The target is a DinB-like domain-containing protein from Bacillales.

Target sequence: MNSTDSYKRKAYVKERNDRMNQHKKDILSHYNHSIAFADSLKSVSEDEWRTPIGEGKWTVAEVIGHFVPWDEFVLHQRLPYFFSTEELPKGPDAEETNHRAASKAREDSQEKTIDGFISARTALCKAVGEIPDEKWERTFTIGKTTLSLSQYLKGLKDHDEHHFSQIKNALK

Starting binder: SAAEVIAEVRRLVAAGQEFEAFMLAYRYLLELYVNGREIDDELVELYAELYRDRGIDPEVYLVDAEWFLEDLREAQEERNR

In silico complex, binder last:
């Protein structure tokens, strides 16, 4: 066996694993931050909690509430299927799902909505953390788009950051 | 810089890496938006082209790509007032 070839292969595997580990660390760190952020919203007044993030847009409550069915969809209908031989389940109708979630958030108390977010996000964070490191750069296809697990989860993080920015701006 | 990002986005498109180009544009614009920095007009148009022409599936980003484009255009309009 050529020792130089063995060394080069080990260095390549280590560098690839370091990148996968960093993506996983970044995602898990984000989920923990998002849970802490949502928990901090328990101290916001009900008037602030019910403030629209912009004219004619969702309130803070509705934005937080809408994450719940989508986190549950990712947890139950995406993560288990990404690497299986089974067909990926179709996602629910986005407008209908968002409408129901926003309506529920308007009816639920501030604490109930926040606790629902924390519960769903905690379950998702746990499931993401249990995905073996070597699967993070494997790819799958949704519609016309082929992407890796790390790209998918980074996109969900970006979705979170977009909405969290809207909430922070509304509560200034 | 926005100019460096635009150049890399165009290079990725030319290399046939349209999804990676979209992700780069998305991420950089999001960083500008989140930090309240000036939104680069050329990059917004490039992002819009990549999104529309590639038919990004809403289930990939929970329908955020189109909403984000609307928010970017609103930020551009507010700057011009």
């Amino acid at each position: 066996m050529n020792s130089t070839d063995s060394y080069k292969r080990k260095a390549y595997v280590k560098e690839r694993n370091d990148r996968m580990n960093q993506h996983k660390k970044d995602i898990l760190s984000h989920y923990n931050h998002s849970i802490a952020f949502a928990d901090s919203l328990k101290s916001v007044s009900e008037d602030e909690w019910r403030t629209p993030i912009g004219e004619g847009k969702w309130t803070v409550a509705e934005v937080i509430g809408h994450f719940v069915p989508w986190d549950e969809f990712v947890l139950h209908q995406r993560l288990p299927y990404f690497f299986s031989t089974e067909e990926l389940p179709k996602g629910p109708d986005a407008e209908e799902t968002n409408h129901r979630a926003a309506s529920k958030a308007r009816e639920d108390s501030q604490e109930k909505t926040i606790d629902g977010f924390i519960s769903a996000r905690t379950a998702l964070c746990k499931a993401v953390g249990e995905i073996p490191d070597e699967k993070w750069e494997r790819t799958f296809t949704i519609g016309k788009t082929t992407l890796s697990l790390s790209q998918y989860l980074k996109g969900l993080k970006d979705h979170d950051e977009h909405h969290f920015s809207q909430i922070k701006n509304a509560l200034k | 810089s926005a100019a460096e990002v635009i150049a890399e986005v165009r290079r990725l498109v030319a290399a046939g890496q349209e999804f990676e180009a979209f992700m780069l544009a998305y991420r950089y614009l999001l960083e500008l938006y989140v930090n309240g920095r000036e939104i680069d007009d050329e990059l917004v148009e490039l992002y819009a082209e990549l999104y529309r022409d590639r038919g990004i599936d809403p289930e990939v980003y929970l329908v955020d790509a189109e909403w984000f484009l609307e928010d970017l255009r609103e930020a551009q309009e507010e700057r011009n007032r």

All structures and binding effects here are model predictions, and experiments might show otherwise.

Our first mutant is W67->Y, in the binder's fourth helix, and the complex is predicted to form far less readily. The tryptophan rests against the target's W58 and H163, whereas with tyrosine no reliable binding arrangement emerges. The broader ring probably covers this aromatic patch better, so the starting binder remains our working design.

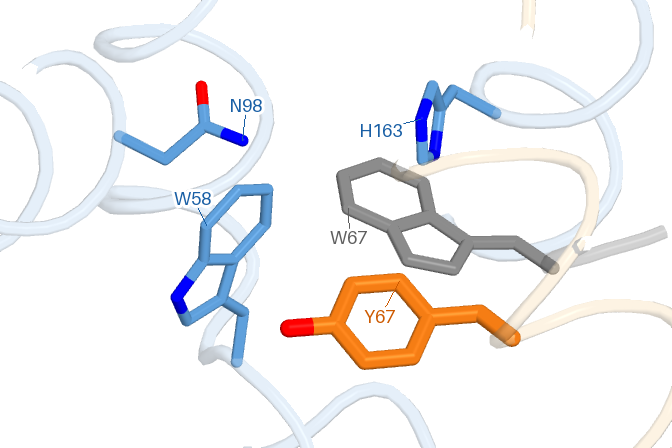
W67->Y beside target W58, N98 and H163, with the old side chain gray, the new one orange and target residues blue. Throughout, dashed lines are the polar contacts of just the one model drawn; the text counts only contacts that most of the models share.

The mutant combining Y61->N, in the loop before that helix, with W67->Q behaves as a poorer binder in the predictions. Tyrosine lies against target G155, which asparagine only grazes. Glutamine gives up target W58 and H163 for a brush with K57, and the binder's D64 loses its contacts too. Shedding aromatic surface plausibly hurts, though the contacts don't explain why this pair suffers less than W67->Y alone.

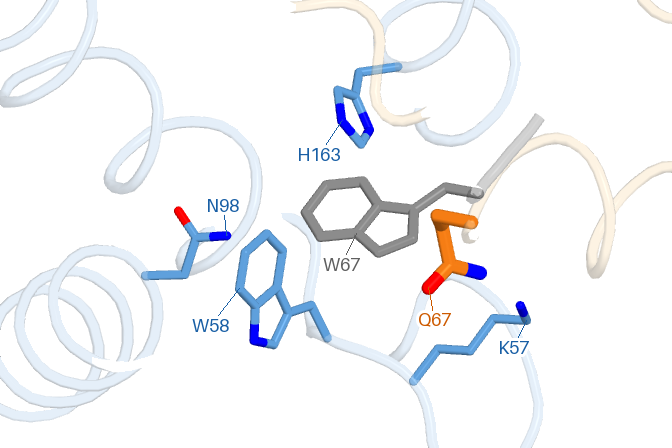
W67->Q with target K57, W58, N98 and H163.

With D64->E in the same loop, the binder is expected to fall far behind the working design. Aspartate sits against target H159 and H162 and hydrogen bonds to the latter, while the glutamate mutant cannot be placed with confidence. The charge is unchanged, which suggests that the extra length is the problem.

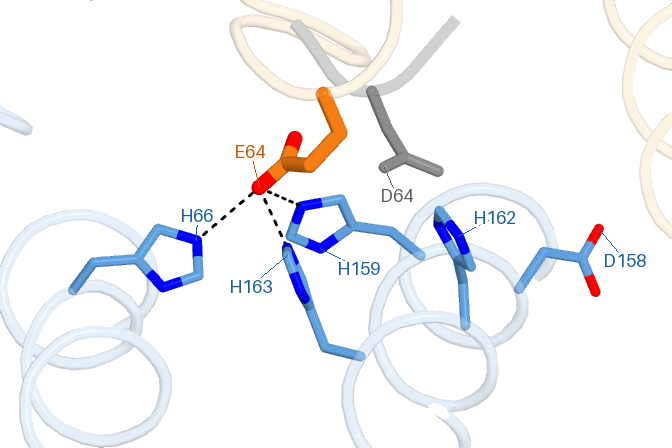
D64->E near target H159, H162 and H163.

Pairing the loop replacements L62->A and D64->F makes predicted binding much weaker. Again, no trustworthy complex appears. Alanine is probably too short to reach target W70 and L156 as leucine does, and phenylalanine cannot supply aspartate's hydrogen bond. Either could be responsible.

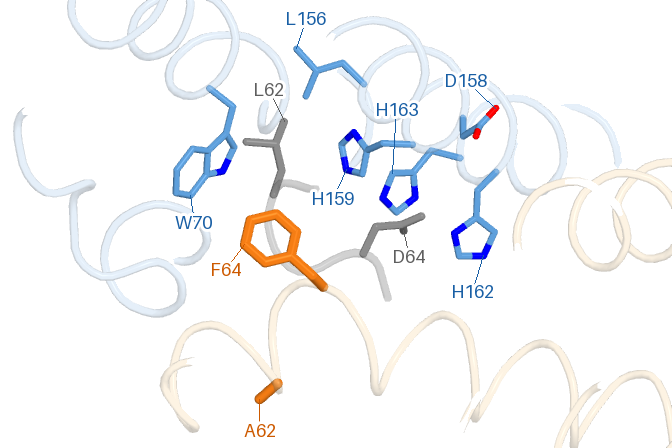
L62->A and D64->F laid onto the earlier design's pose, near target W70, L156, H159 and H162.

Grafting F19->L onto the binder's second helix improves its modelled grip. Leucine keeps phenylalanine's contacts with target T145 and L147 but lets go of Q151. Elsewhere, binder M23 settles against target K154, while D64 stops leaning on H162. A smaller hydrophobic side chain may let this helix seat better. We carry F19->L forward.

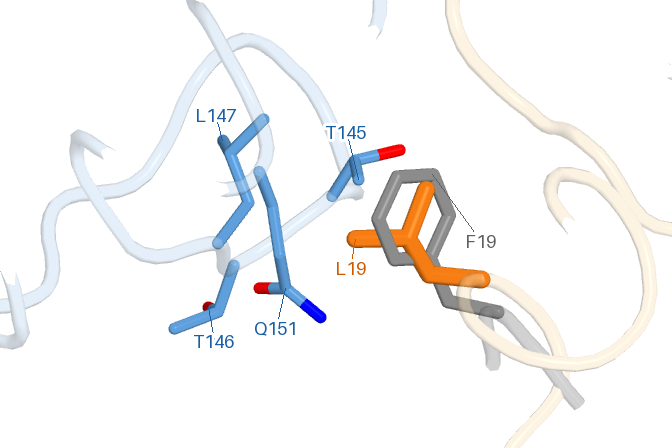
F19->L beside target T145, T146, L147 and Q151.

Upon Y26->F and L30->N, both in that helix, the complex is computed to form much less readily. Phenylalanine still touches target D158, as tyrosine does. Leucine spans target D158, E161 and H162, whereas asparagine hydrogen bonds to H162 and the D158 backbone but leaves E161. Binder W67 also parts from target W58. The new hydrogen bonds may not repay the lost nonpolar surface, but we cannot separate the two replacements.

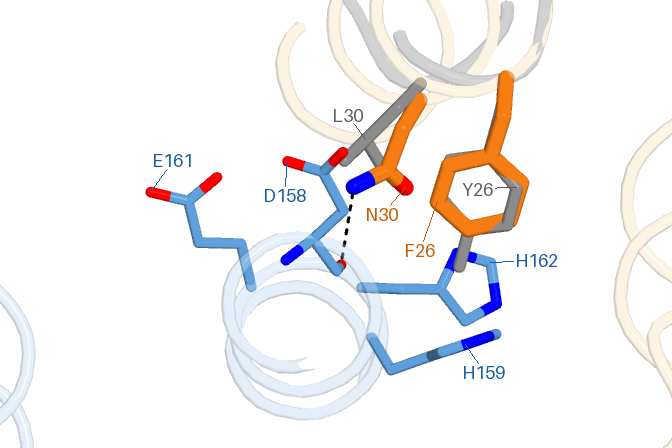
Y26->F and L30->N facing target D158, H159, E161 and H162.

The mutant with Y61->W in the loop and A65->N in the fourth helix is predicted to be an improved binder. Where tyrosine meets only target G155, tryptophan spreads across Y152, G155, L156 and H159 and hydrogen bonds to the Y152 backbone. Glycine has no side chain, which presumably leaves room for the large ring. N65 just brushes target H159, where alanine has no lasting contact, and binder Y26 also picks up H159. Tryptophan looks the likelier contributor, although it is never tested alone. Both join the working design.

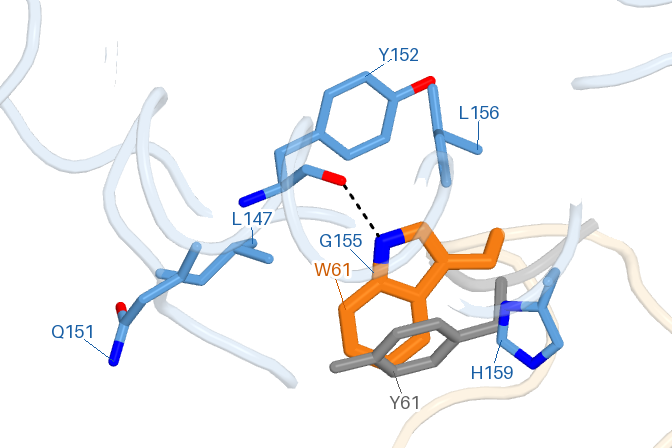
Y61->W among target residues including Y152, G155, L156 and H159.

With Y28->T in the second helix, the binder should track the working design closely, according to the model. Neither side chain holds a contact with the target, which fits the lack of effect. We keep tyrosine.

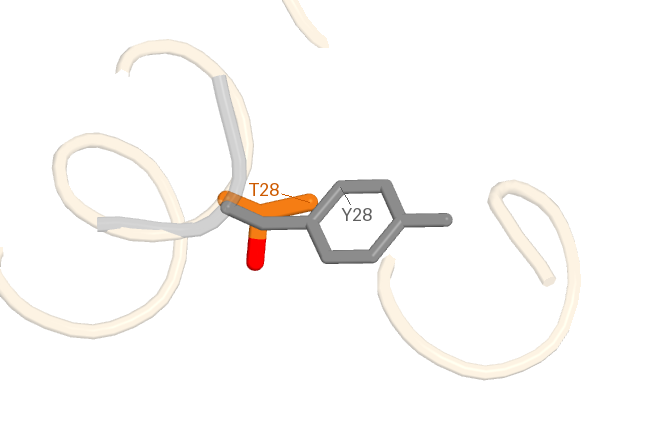
Y28->T, with no target residue close enough to draw.

D40->P, in a binder loop away from the interface, makes predicted binding stronger. Neither residue engages the target, and binder Y26 and W61 actually lose touch with target H159, so the contacts don't explain the gain. Proline might stiffen the loop, but that is a guess. The working design now includes it.

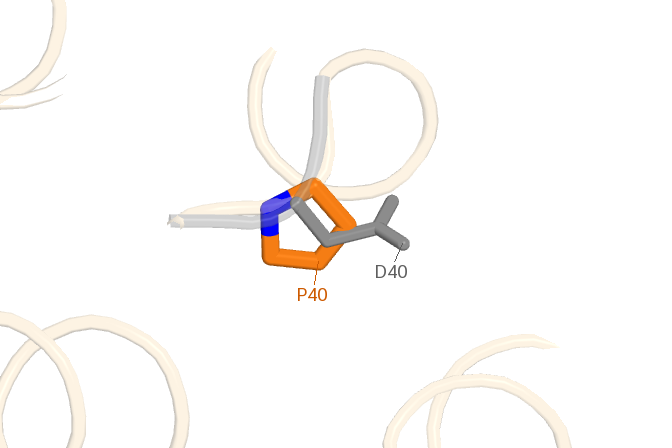
D40->P, with no target residue near enough to show.

Putting Y33->K into the second helix greatly loosens the computed grip. Tyrosine lies against target H162, but lysine finds no steady partner. Binder L30 also slips off target D158, and binder D57 off G143. A flexible, charged chain seems a poor substitute for a flat ring against this histidine.

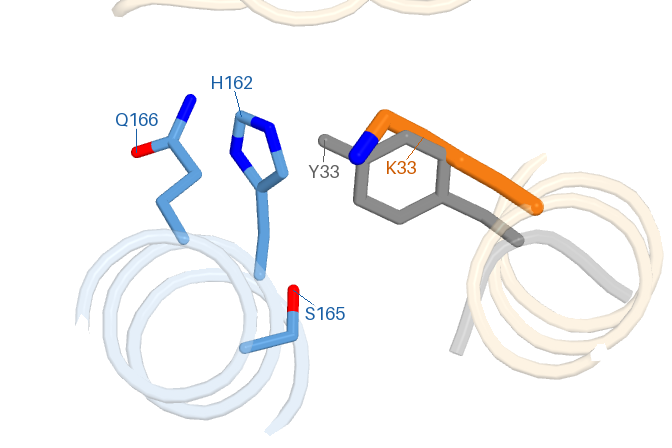
Y33->K near target H162, S165 and Q166.

Upon M23->Q and Y33->W, both in the second helix, the complex is predicted to form about as readily as before. Glutamine trades methionine's packing on target Q151 and K154 for a hydrogen bond to the Q151 backbone. Tryptophan keeps target H162 and extends to S165 and Q166. That fits a preference for a ring at 33, although one replacement could be masking the other's effect. Neither is adopted.

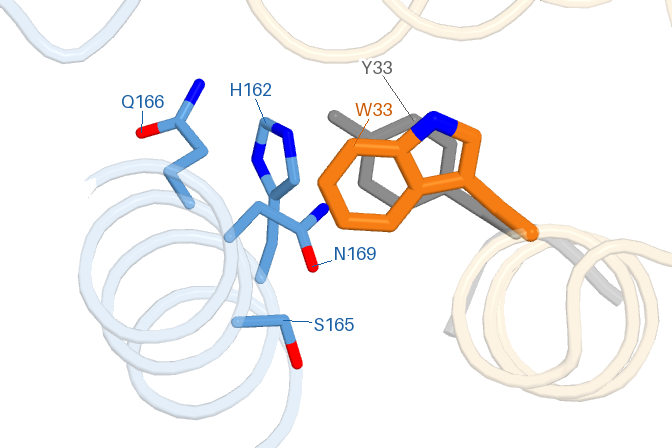
Y33->W alongside target H162, S165, Q166 and N169.

The mutant carrying M23->S in the second helix and E59->Y in the interface loop is modelled as a severely compromised binder. It yields no dependable complex. Serine is probably too small to cover target Q151 and K154 as methionine does. Tyrosine lacks the charge for glutamate's salt bridge to target R78, and may also disturb its hydrogen bond to the G91 backbone. We cannot divide the blame between them.

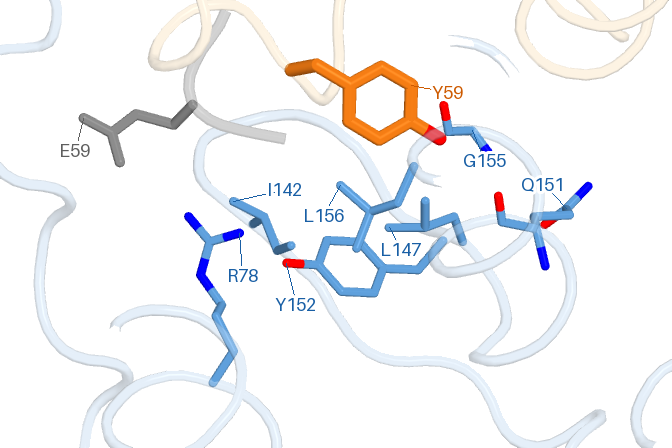
E59->Y laid onto the earlier design's pose, near target residues including R78, I142 and Y152.

With L62->P in that loop, the binder is expected to keep pace with the working design. Leucine by now touches target W70 and F73. Proline retains W70, while binder W61 gains target L147. A compact nonpolar ring apparently suffices here, but leucine stays.

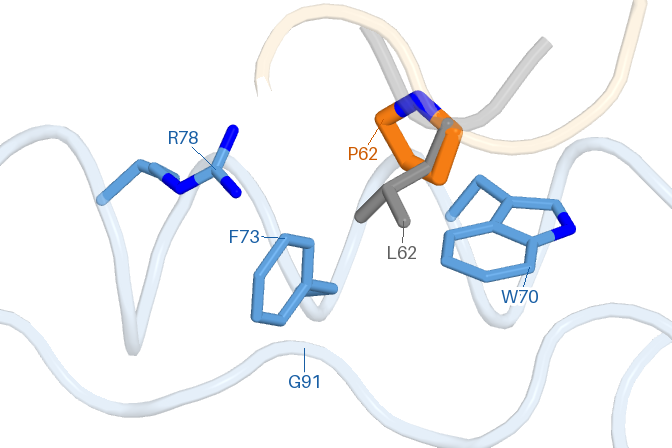
L62->P beside target W70, F73, R78 and G91.

R54->S, earlier in the loop, makes little difference to predicted binding. Arginine has no persistent contact, and serine merely skims target K144. Binder Y33 and V60 lose their contacts with target H162 and L147, respectively, at no evident cost. We keep arginine.

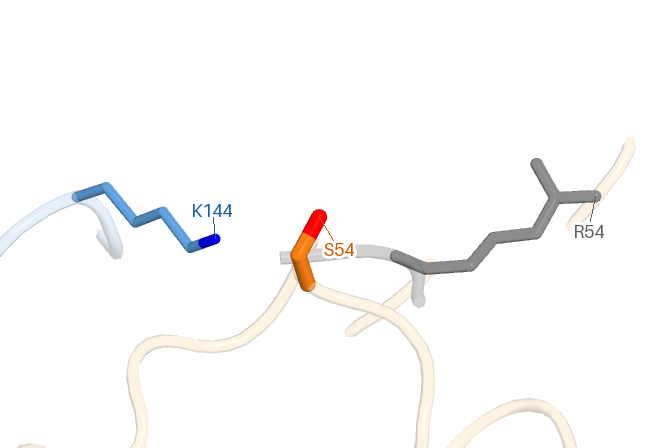
R54->S near target K144.

Grafting E59->I onto the loop sharply weakens the modelled grip. Glutamate holds target R78 by a salt bridge and a backbone hydrogen bond, and also bonds to the G91 backbone. Isoleucine maintains none of this, and binder G55 and D57 lose target T145 and G143. This time the replacement stands alone, suggesting that the acidic side chain anchors the loop. Glutamate stays.

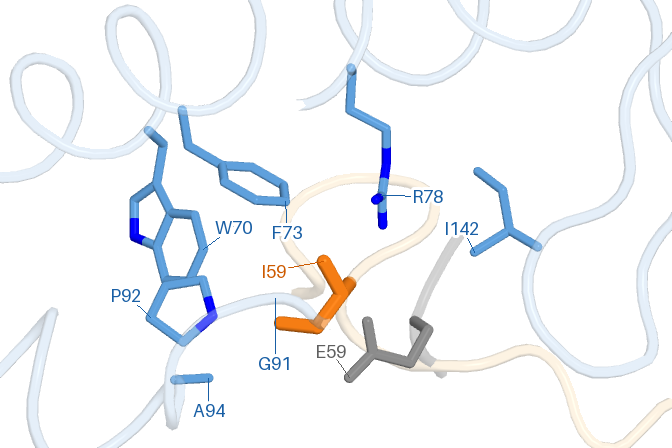
E59->I among target residues including W70, F73, R78 and G91.

The best design overall therefore carries F19->L, D40->P, Y61->W and A65->N, and is predicted to bind far better than the start, with a confidently modelled interface.

Final binder: SAAEVIAEVRRLVAAGQELEAFMLAYRYLLELYVNGREIPDELVELYAELYRDRGIDPEVWLVDNEWFLEDLREAQEERNR

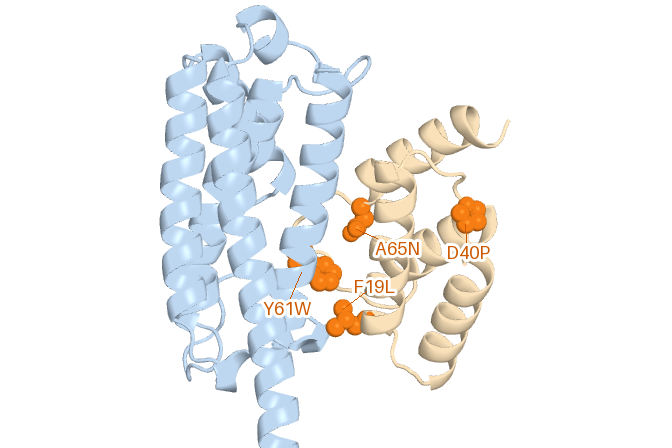
The final complex, with the target pale blue, the binder pale orange and side chains that differ from the start as orange spheres.

So what does this target want? The predictions favor a binder with glutamate at 59 against target R78, tryptophan at 67 against W58 and H163, and an aromatic ring at 33 against H162. They prefer leucine to phenylalanine at 19, by target L147, and tolerate leucine or proline at 62, by W70. Paired replacements suggest tryptophan at 61, over target Y152, G155 and L156, and keeping Y26 and L30 along D158. The binder's R27, D71 and E74 add salt bridges, the first to target D158 and E161 and the others to K57, though their importance is untested.

The predictions also favor proline at 40, for unclear reasons, and aspartate at 64, even though it has no steady contact in the final complex. They argue against larger side chains at 64, smaller ones at 67, removing the charge at 59, and putting lysine at 33.